# Side-chain replacements in a minibinder against 7,8-dihydroneopterin aldolase

The target was bacterial 7,8-dihydroneopterin aldolase.

Target sequence: MTKARRLGARPAEAQDEILIQGIRIPCALGVTATERKMRRPVLVDLELGLDLERAGITDRLSDTVDYGAVYQVVEEVANQRDYRLVESLCEEIIEAIFDAFPVDEIQITARKFAPLAGSVEHTGVRLRRYRSV

Starting binder: RRRLSRREAYYLYQYRRAARRLRRMIRLYRRARRAARNNPDDDPDDARARLSNLRWTIRRIIRELRLVAKRLRLLIRNRRRRRRRR

Computed backbone of the complex, before any changes:
């Protein structure tokens, strides 16, 4: 299979993405020790950048990234320790996904609920990272 | 407690980070291996590819860990030499 047929029609920064959205993972997360005593859900959305052309041709799971395997990585990171900041949880998730899968780019959106009781329903972060060469 | 130089602190941080990454990948490898044994109906090629990729990553992180440890040891040795010169 050659890639030359459509190379000139696609911008270099436009990359295929796998979407894994609505990951709900219990995590001991918060600035205070009281907050960290309870494992509360963090909602995680992932967008994973990689070339999906081969998987589309071969129809083989080994040529793409299995979302079940990605979920297991997120679960492992959330369970490995307590976190004070959602930013730190996200950085660890990004690092673990880059280690475990051949993806080029990761965008993560993570939200935690009720961080200010009665005033804010959730807060969150969105990070984008590219694989280091 | 002895204060670390800026370079020593950098390589110690990198060493600790690589060690965390290694432990995580080993746990993921063990989990994937158990899943492959416990689910024989899964496509064996997919299981083999996942285990191979994790093993390759583990080997890569071990190489990173060894390099960082070597740099840190050299920095400590060089600082001790300078302290002893008169």
């Amino acid at each position: 299979m050659t890639k030359a047929r459509r190379l000139g029609a696609r911008p270099a920064e436009a990359q295929d993405e796998i979407l894994i959205q609505g990951i709900r993972i219990p995590c001991a997360l918060g600035v205070t020790a009281t907050e960290r005593k309870m494992r509360r859900p963090v909602l995680v959305d992932l967008e994973l950048g990689l070339d999906l052309e081969r998987a589309g041709i071969t129809d083989r799971l080994s040529d793409t990234v299995d979302y079940g395997a990605v979920y297991q990585v997120v679960e492992e990171v959330a369970n490995q320790r307590d976190y004070r900041l959602v930013e730190s949880l996200c950085e660890e998730i990004i690092e673990a996904i880059f280690d475990a899968f051949p993806v080029d780019e990761i965008q993560i959106t993570a939200r935690k609920f009720a961080p200010l009781a009665g005033s804010v329903e959730h807060t969150g972060v969105r990070l984008r990272r590219y694989r280091s060469v | 407690r002895r204060r670390l130089s800026r370079r020593e602190a950098y390589y110690l941080y990198q060493y600790r980070r690589a060690a965390r990454r290694l432990r995580r990948m080993i746990r993921l490898y063990r989990r994937a291996r158990r899943a492959a044994r416990n689910n024989p109906d899964d496509d064996p090629d997919d299981a083999r590819a996942r285990l191979s990729n994790l093993r390759w990553t583990i080997r890569r992180i071990i190489r990173e860990l060894r390099l960082v440890a070597k740099r840190l040891r050299l920095l400590i040795r060089n600082r001790r030499r300078r302290r002893r010169r008169r």

All structures and binding outcomes here were predicted by a computer model, and none was measured.

## The acidic surface and the patch around target Phe101

The first step changed binder Arg27 to Gln, in helix 1, and the design ranked worse. Arginine had lain against target Glu76 in a salt bridge, whereas neutral glutamine only grazed it. Binder Arg24 also lost its bridges to target Glu92 and Glu95, so poorer charge pairing was a plausible cause. The starting design remained the baseline.

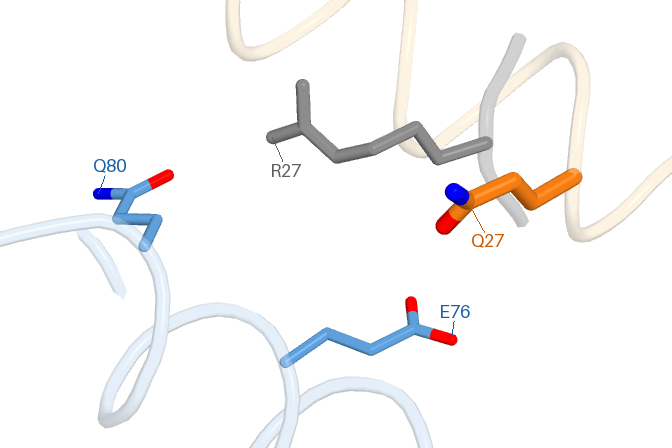
Binder Arg27 to Gln near target Glu76 and Gln80, with the old side chain gray, the new one orange and target residues blue. Only one of the repeated predictions is pictured each time, with dashes for its possible hydrogen bonds; only those that persist from model to model count as bonds in the text.

Changing binder Asn53 to Phe, in helix 2, made binding more likely, by the model. Asparagine had no consistent partner, but the ring settled against target Ala100, Phe101 and Pro102, probably burying nonpolar surface. Binder Arg50 also left target Ala69 to rest on Phe101 and hydrogen-bond to the Ala100 backbone. This design became the baseline.

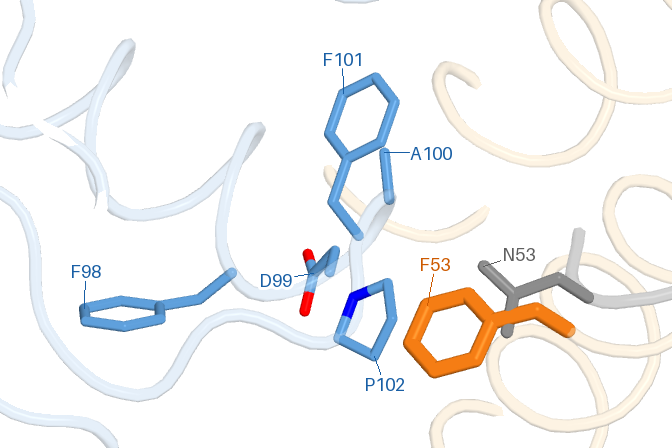
Binder Asn53 to Phe, with target Phe98, Asp99, Ala100, Phe101 and Pro102.

With binder Arg21 to Tyr, in helix 1, the design was predicted to bind far worse and was dropped. Arginine had leaned on target Glu95 and paired with Asp99. The variant could not be placed reliably, leaving its contacts unknown, but a rigid, neutral ring may have suited these acids poorly.

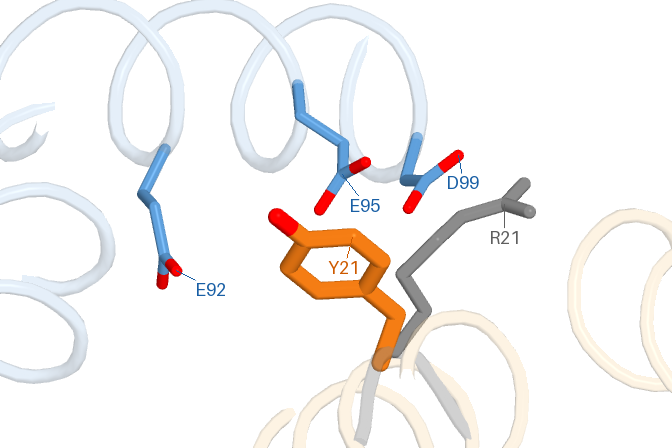
Binder Arg21 to Tyr, overlaid on the baseline pose, with target Glu92, Glu95 and Asp99.

The replacement of binder Arg60 to Leu, in helix 2, ranked about the same and was not kept. Arginine had formed a salt bridge with target Asp99 while sitting near the positive target Arg131. Leucine engaged neither, so the lost attraction and the relieved repulsion may have cancelled.

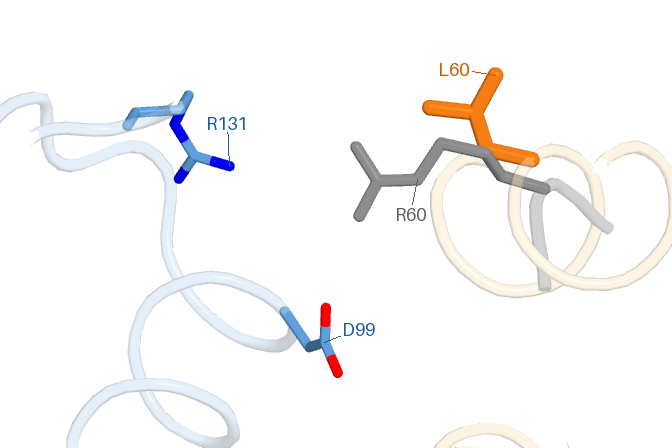
Binder Arg60 to Leu beside target Asp99 and Arg131.

## Around target Gln72 and Ser62

One step combined binder Arg20 to His, Arg31 to Lys and Asp46 to Glu, and predicted binding hardly changed. In helix 1, His20 hydrogen-bonded to target Glu92 in place of a salt bridge, while Lys31 held target Glu76 but released Gln72 and Glu75. In helix 2, Glu46 stayed against target Leu61 and Ser62, lost the hydrogen bonding to Ser62 and approached the like-charged Asp66. New contacts elsewhere, including binder Arg17 with target Glu92, may have compensated. The baseline stood.

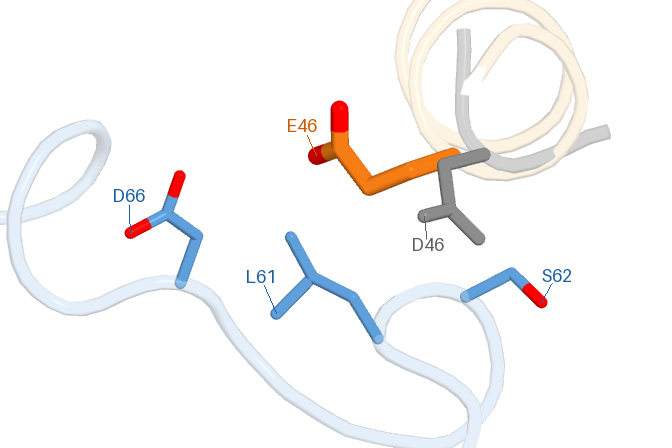
Binder Asp46 to Glu, with target Leu61, Ser62 and Asp66.

Binder Arg31 to Trp ranked worse and was set aside. The ring preserved contact with target Gln72 but could not replace the salt bridges to Glu75 and Glu76. Farther away, binder Arg24 lost its bridge to target Glu92, and binder Arg50 left target Ala100 and Phe101, suggesting that the bulk disturbed the wider fit.

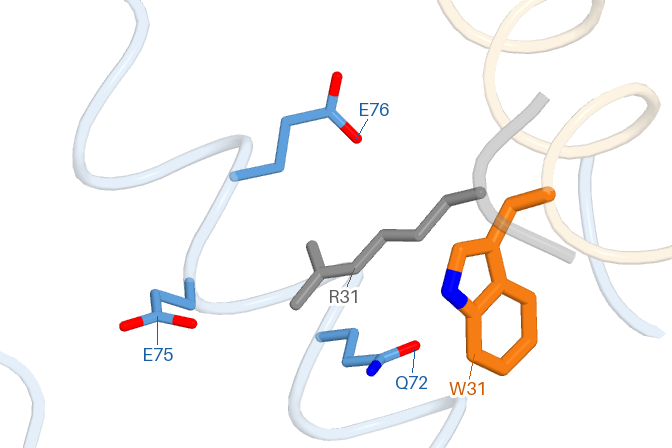
Binder Arg31 to Trp near target Gln72, Glu75 and Glu76.

Together, binder Asp45 to Glu, Asp46 to Tyr and Val68 to Ala, all in helix 2, gave a design predicted to bind better. Glu45 retained the salt bridge to target Arg60 and also reached Ser62 with a hydrogen bond. Tyr46 gave up hydrogen bonding to target Ser62 and lay against Leu61 and Asp66, where a neutral ring may have fitted better than an acid. Binder position 68 had no lasting contact before or after. No replacement could be credited alone, and all three entered the baseline.

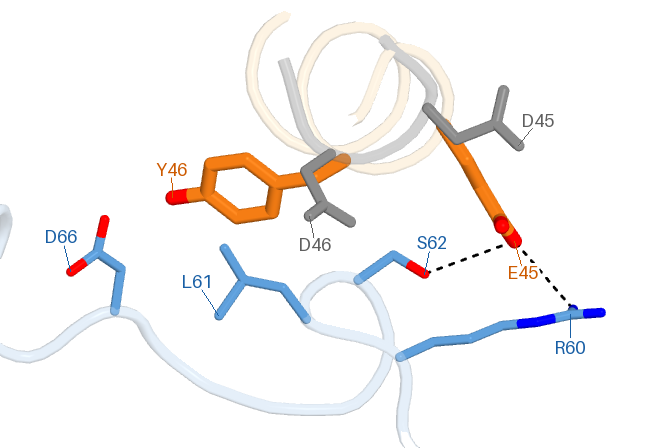
Binder Asp46 to Tyr and Asp45 to Glu, with target Arg60, Leu61, Ser62 and Asp66.

## Contacts along both binder helices

The next step made binder Arg50 to Leu, Phe53 to Met and Thr57 to Gln, and by the model the design was far less likely to bind. The original helix 2 residues had covered target Asp99 through Pro102, with Arg50 and Thr57 hydrogen-bonding to the backbone there. No dependable arrangement emerged for the variant, so the loss could not be divided among the replacements. None was kept.

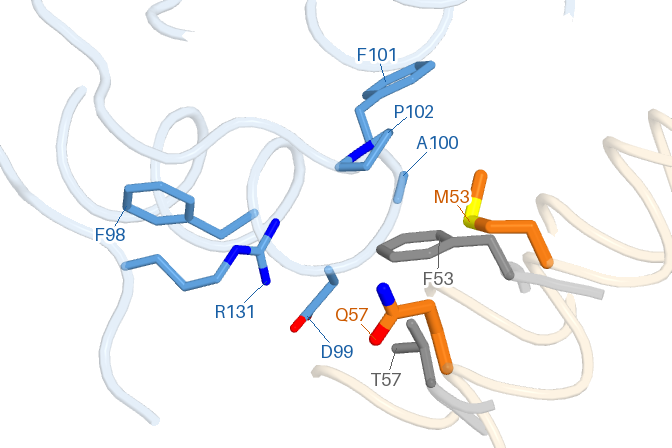
Binder Phe53 to Met and Thr57 to Gln, with target Phe98 through Pro102 and Arg131.

A design carrying binder Arg24 to Asn, Glu45 to Ile and Arg60 to Glu ranked far worse and was discarded. In helix 1, Arg24 had touched target Ala96 and hydrogen-bonded to Gln80. Binder Glu45 had paired with target Arg60, and binder Arg60 with target Asp99. Removing one charge and reversing the other could have spoiled those pairings, though the new complex was too uncertain to tell.

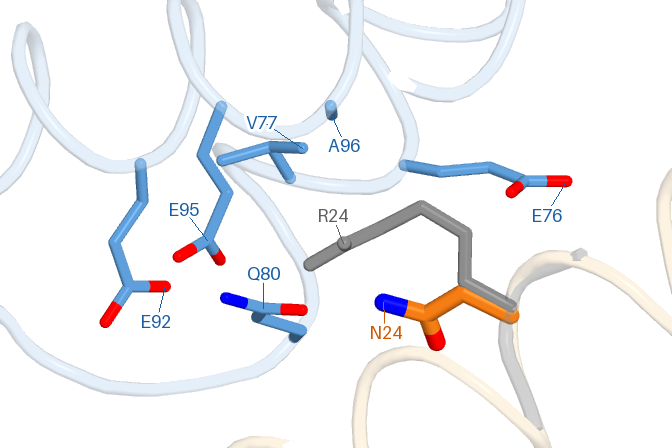
Binder Arg24 to Asn, overlaid on the baseline pose, with target residues including Gln80 and Ala96.

After binder Arg21 to Met, Arg27 to Trp and Phe53 to Leu, the design was predicted to bind far worse. This removed the positive partners of target Asp99 and Glu76 on helix 1, along with the ring beside target Phe101. Any of these might have mattered, and there was no trustworthy structure to inspect. The baseline was unchanged.

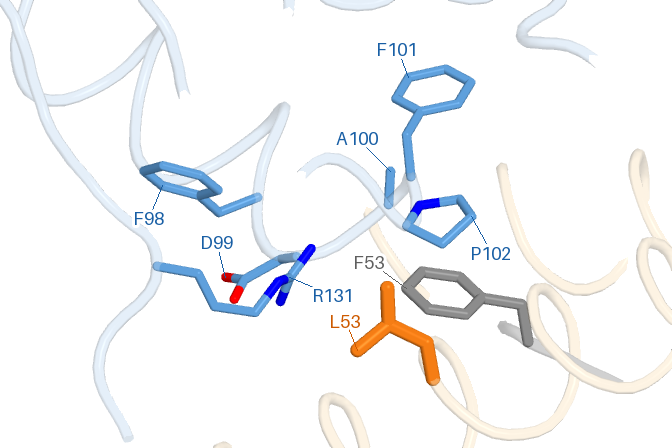
Binder Phe53 to Leu beside target Phe98 through Pro102 and Arg131.

Binder Arg31 to Ile left the design about as likely to bind, by the model, and was not adopted. The salt bridge to target Glu76 disappeared, and isoleucine merely brushed Gln72. Charge here therefore seemed dispensable in this baseline, which pointed to size or shape as tryptophan's earlier problem.

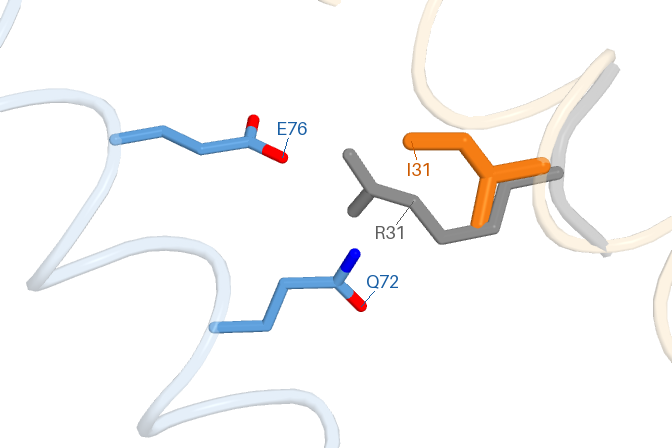
Binder Arg31 to Ile, with target Gln72 and Glu76.

The design ranked worse with binder Phe53 to Val, so phenylalanine stayed. Where the ring had spanned target Ala100, Phe101 and Pro102, valine only just reached Ala100, and binder Glu45 also lost touch with target Ser62. Being nonpolar was apparently not enough without the size to cover the patch.

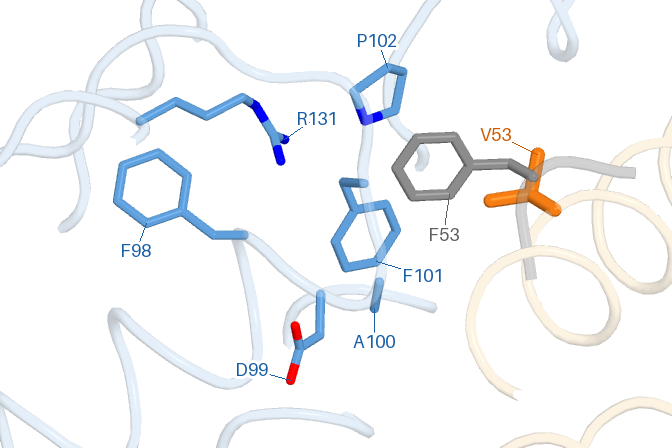
Binder Phe53 to Val near target Phe98 through Pro102 and Arg131.

Combining binder Arg17 to Glu, Tyr46 to Arg and Thr57 to Ile made binding far less likely, by the model. Arg17, in helix 1, had paired with target Glu95, which a glutamate would probably repel. The step also removed the ring against target Leu61 and Asp66 and the hydroxyl beside the Asp99 backbone. The variant's placement was unreliable and the individual effects unresolved, and it was dropped.

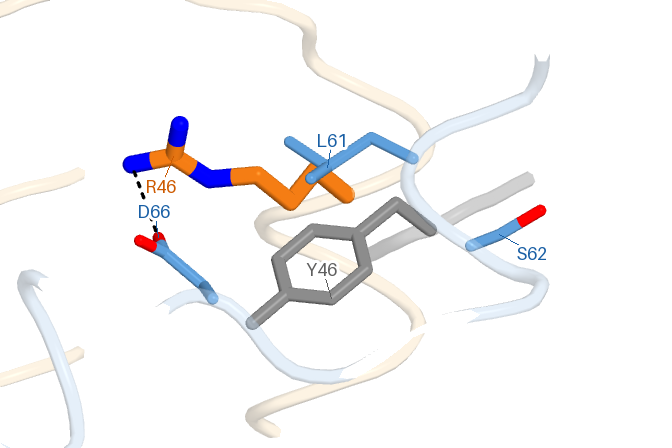
Binder Tyr46 to Arg, with target Leu61, Ser62 and Asp66.

## Around target Ala96 and Asp99, and the binder's loops

With binder Arg24 to Leu, the design ranked better. Leucine gave up the hydrogen bond to target Gln80 but kept contact with Ala96 and added packing against Glu76. Elsewhere, binder Arg31 regained its bridge to target Glu75, while binder Glu45 left target Ser62. Despite the surrounding acids, this spot seemed to prefer a compact nonpolar side chain. Leu24 joined the baseline.

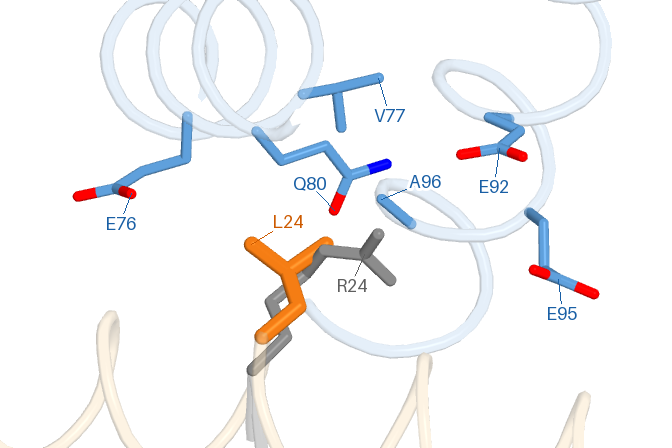
Binder Arg24 to Leu among target Glu76, Val77, Gln80, Glu92, Glu95 and Ala96.

Changing binder Thr57 to Ser made little difference to predicted binding, and threonine was retained. Serine preserved the hydrogen bond to the target Asp99 backbone but lost the packing there, suggesting that threonine's methyl group added little.

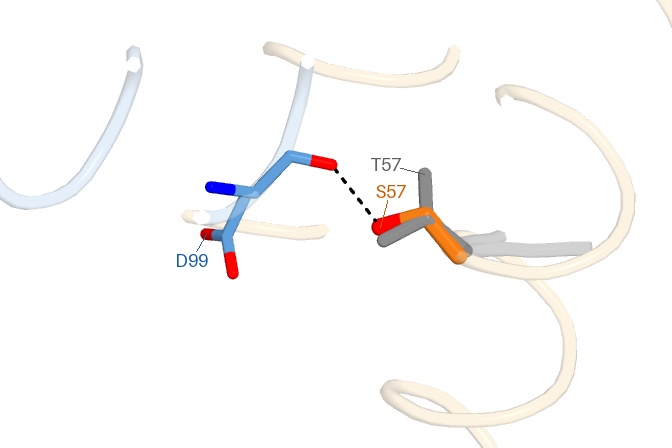
Binder Thr57 to Ser beside target Asp99.

In a binder loop, Asp42 to Arg ranked about level with the baseline and was not carried forward. Neither side chain had a stable contact with the target, which probably explained why reversing the charge was tolerated.

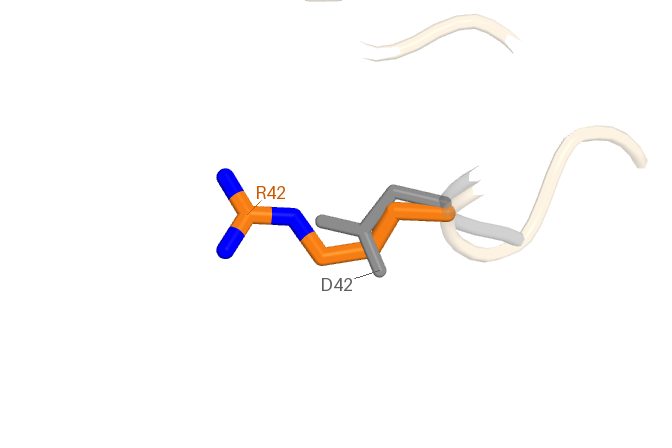
Binder Asp42 to Arg, with no target residue near enough to draw.

Binder Leu24 to Asn was predicted to bind worse, and leucine remained. Asparagine restored the hydrogen bond to target Gln80 but no longer rested against Glu76 and Ala96. Arginine and asparagine had both made that bond and both ranked below leucine, so nonpolar packing appeared to be worth more here.

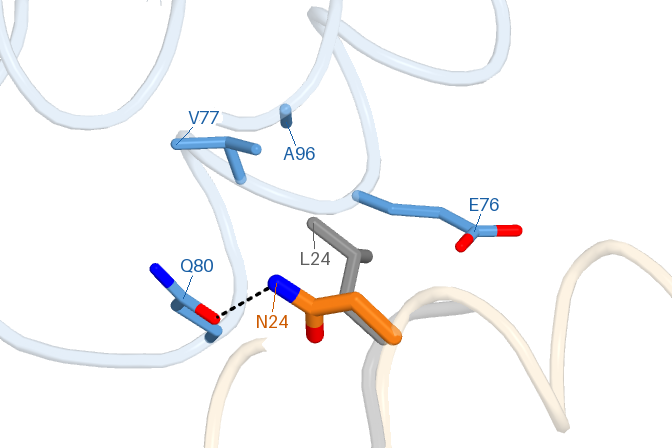
Binder Leu24 to Asn, with target Glu76, Val77, Gln80 and Ala96.

The loop replacement of binder Ser5 to Thr ranked about the same. Neither residue engaged the target consistently, so the added methyl presumably had nothing to act on. The baseline stood.

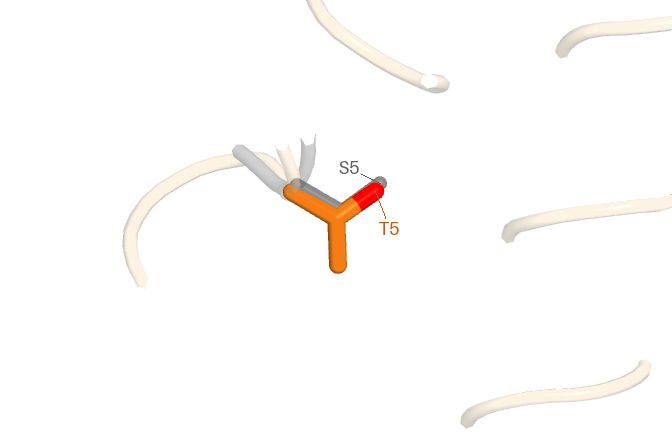
Binder Ser5 to Thr, with no target residue within drawing range.

Changing binder Met25 to Tyr, in helix 1, made the design far less likely to bind, by the model. Methionine had fitted against target Asp99 and Ala100, whereas tyrosine lay on Ala96 and Asp99 and hydrogen-bonded to the latter. Binder Leu24 shifted from target Ala96 to Val77, and binder Arg17 lost its packing against target Glu95. The ring may have crowded its neighbours, although the contacts did not fully explain so large a drop. Methionine was kept.

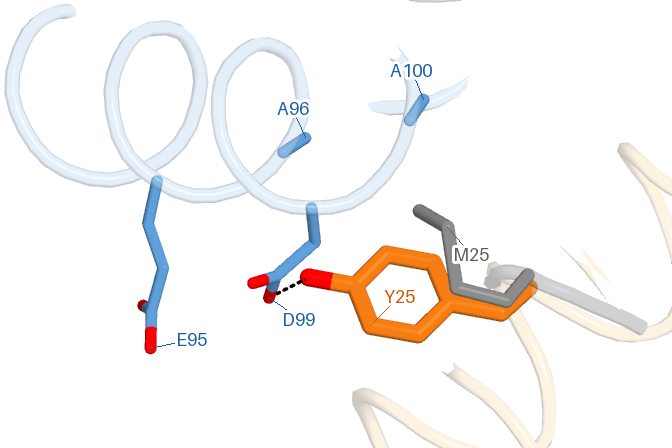
Binder Met25 to Tyr near target Glu95, Ala96, Asp99 and Ala100.

## The whole interface

The best design carried binder Arg24 to Leu, Asp45 to Glu, Asp46 to Tyr, Asn53 to Phe and Val68 to Ala. It ranked far better than the start, and its interface was predicted with confidence.

Final binder: RRRLSRREAYYLYQYRRAARRLRLMIRLYRRARRAARNNPDDDPEYARARLSFLRWTIRRIIRELRLAAKRLRLLIRNRRRRRRRR

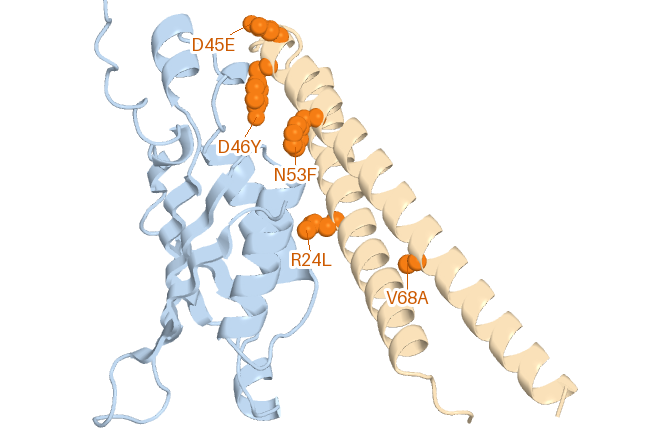
The final complex, with the target pale blue, the binder pale orange and side chains that differ from the start as orange spheres.

The predictions favored well-fitted nonpolar side chains at the centre of the binder's interface: an aromatic ring at 53 over target Ala100, Phe101 and Pro102, leucine at 24 against target Glu76 and Ala96, and flexible methionine at 25. Around these they favored binder Arg21 and Arg27, facing target Asp99 and Glu76 respectively. Support for binder Arg17, Glu45, Tyr46, Arg50 and a hydroxyl at 57 was less direct, resting on contacts and combined replacements. Binder positions 5, 42 and 60 tolerated the single replacements tried, and 31 accepted isoleucine.

The predictions argued against bulky aromatics at binder positions 21, 25 and 31, neutral glutamine at 27, small side chains at 53, and trading the packing at 24 for a hydrogen bond.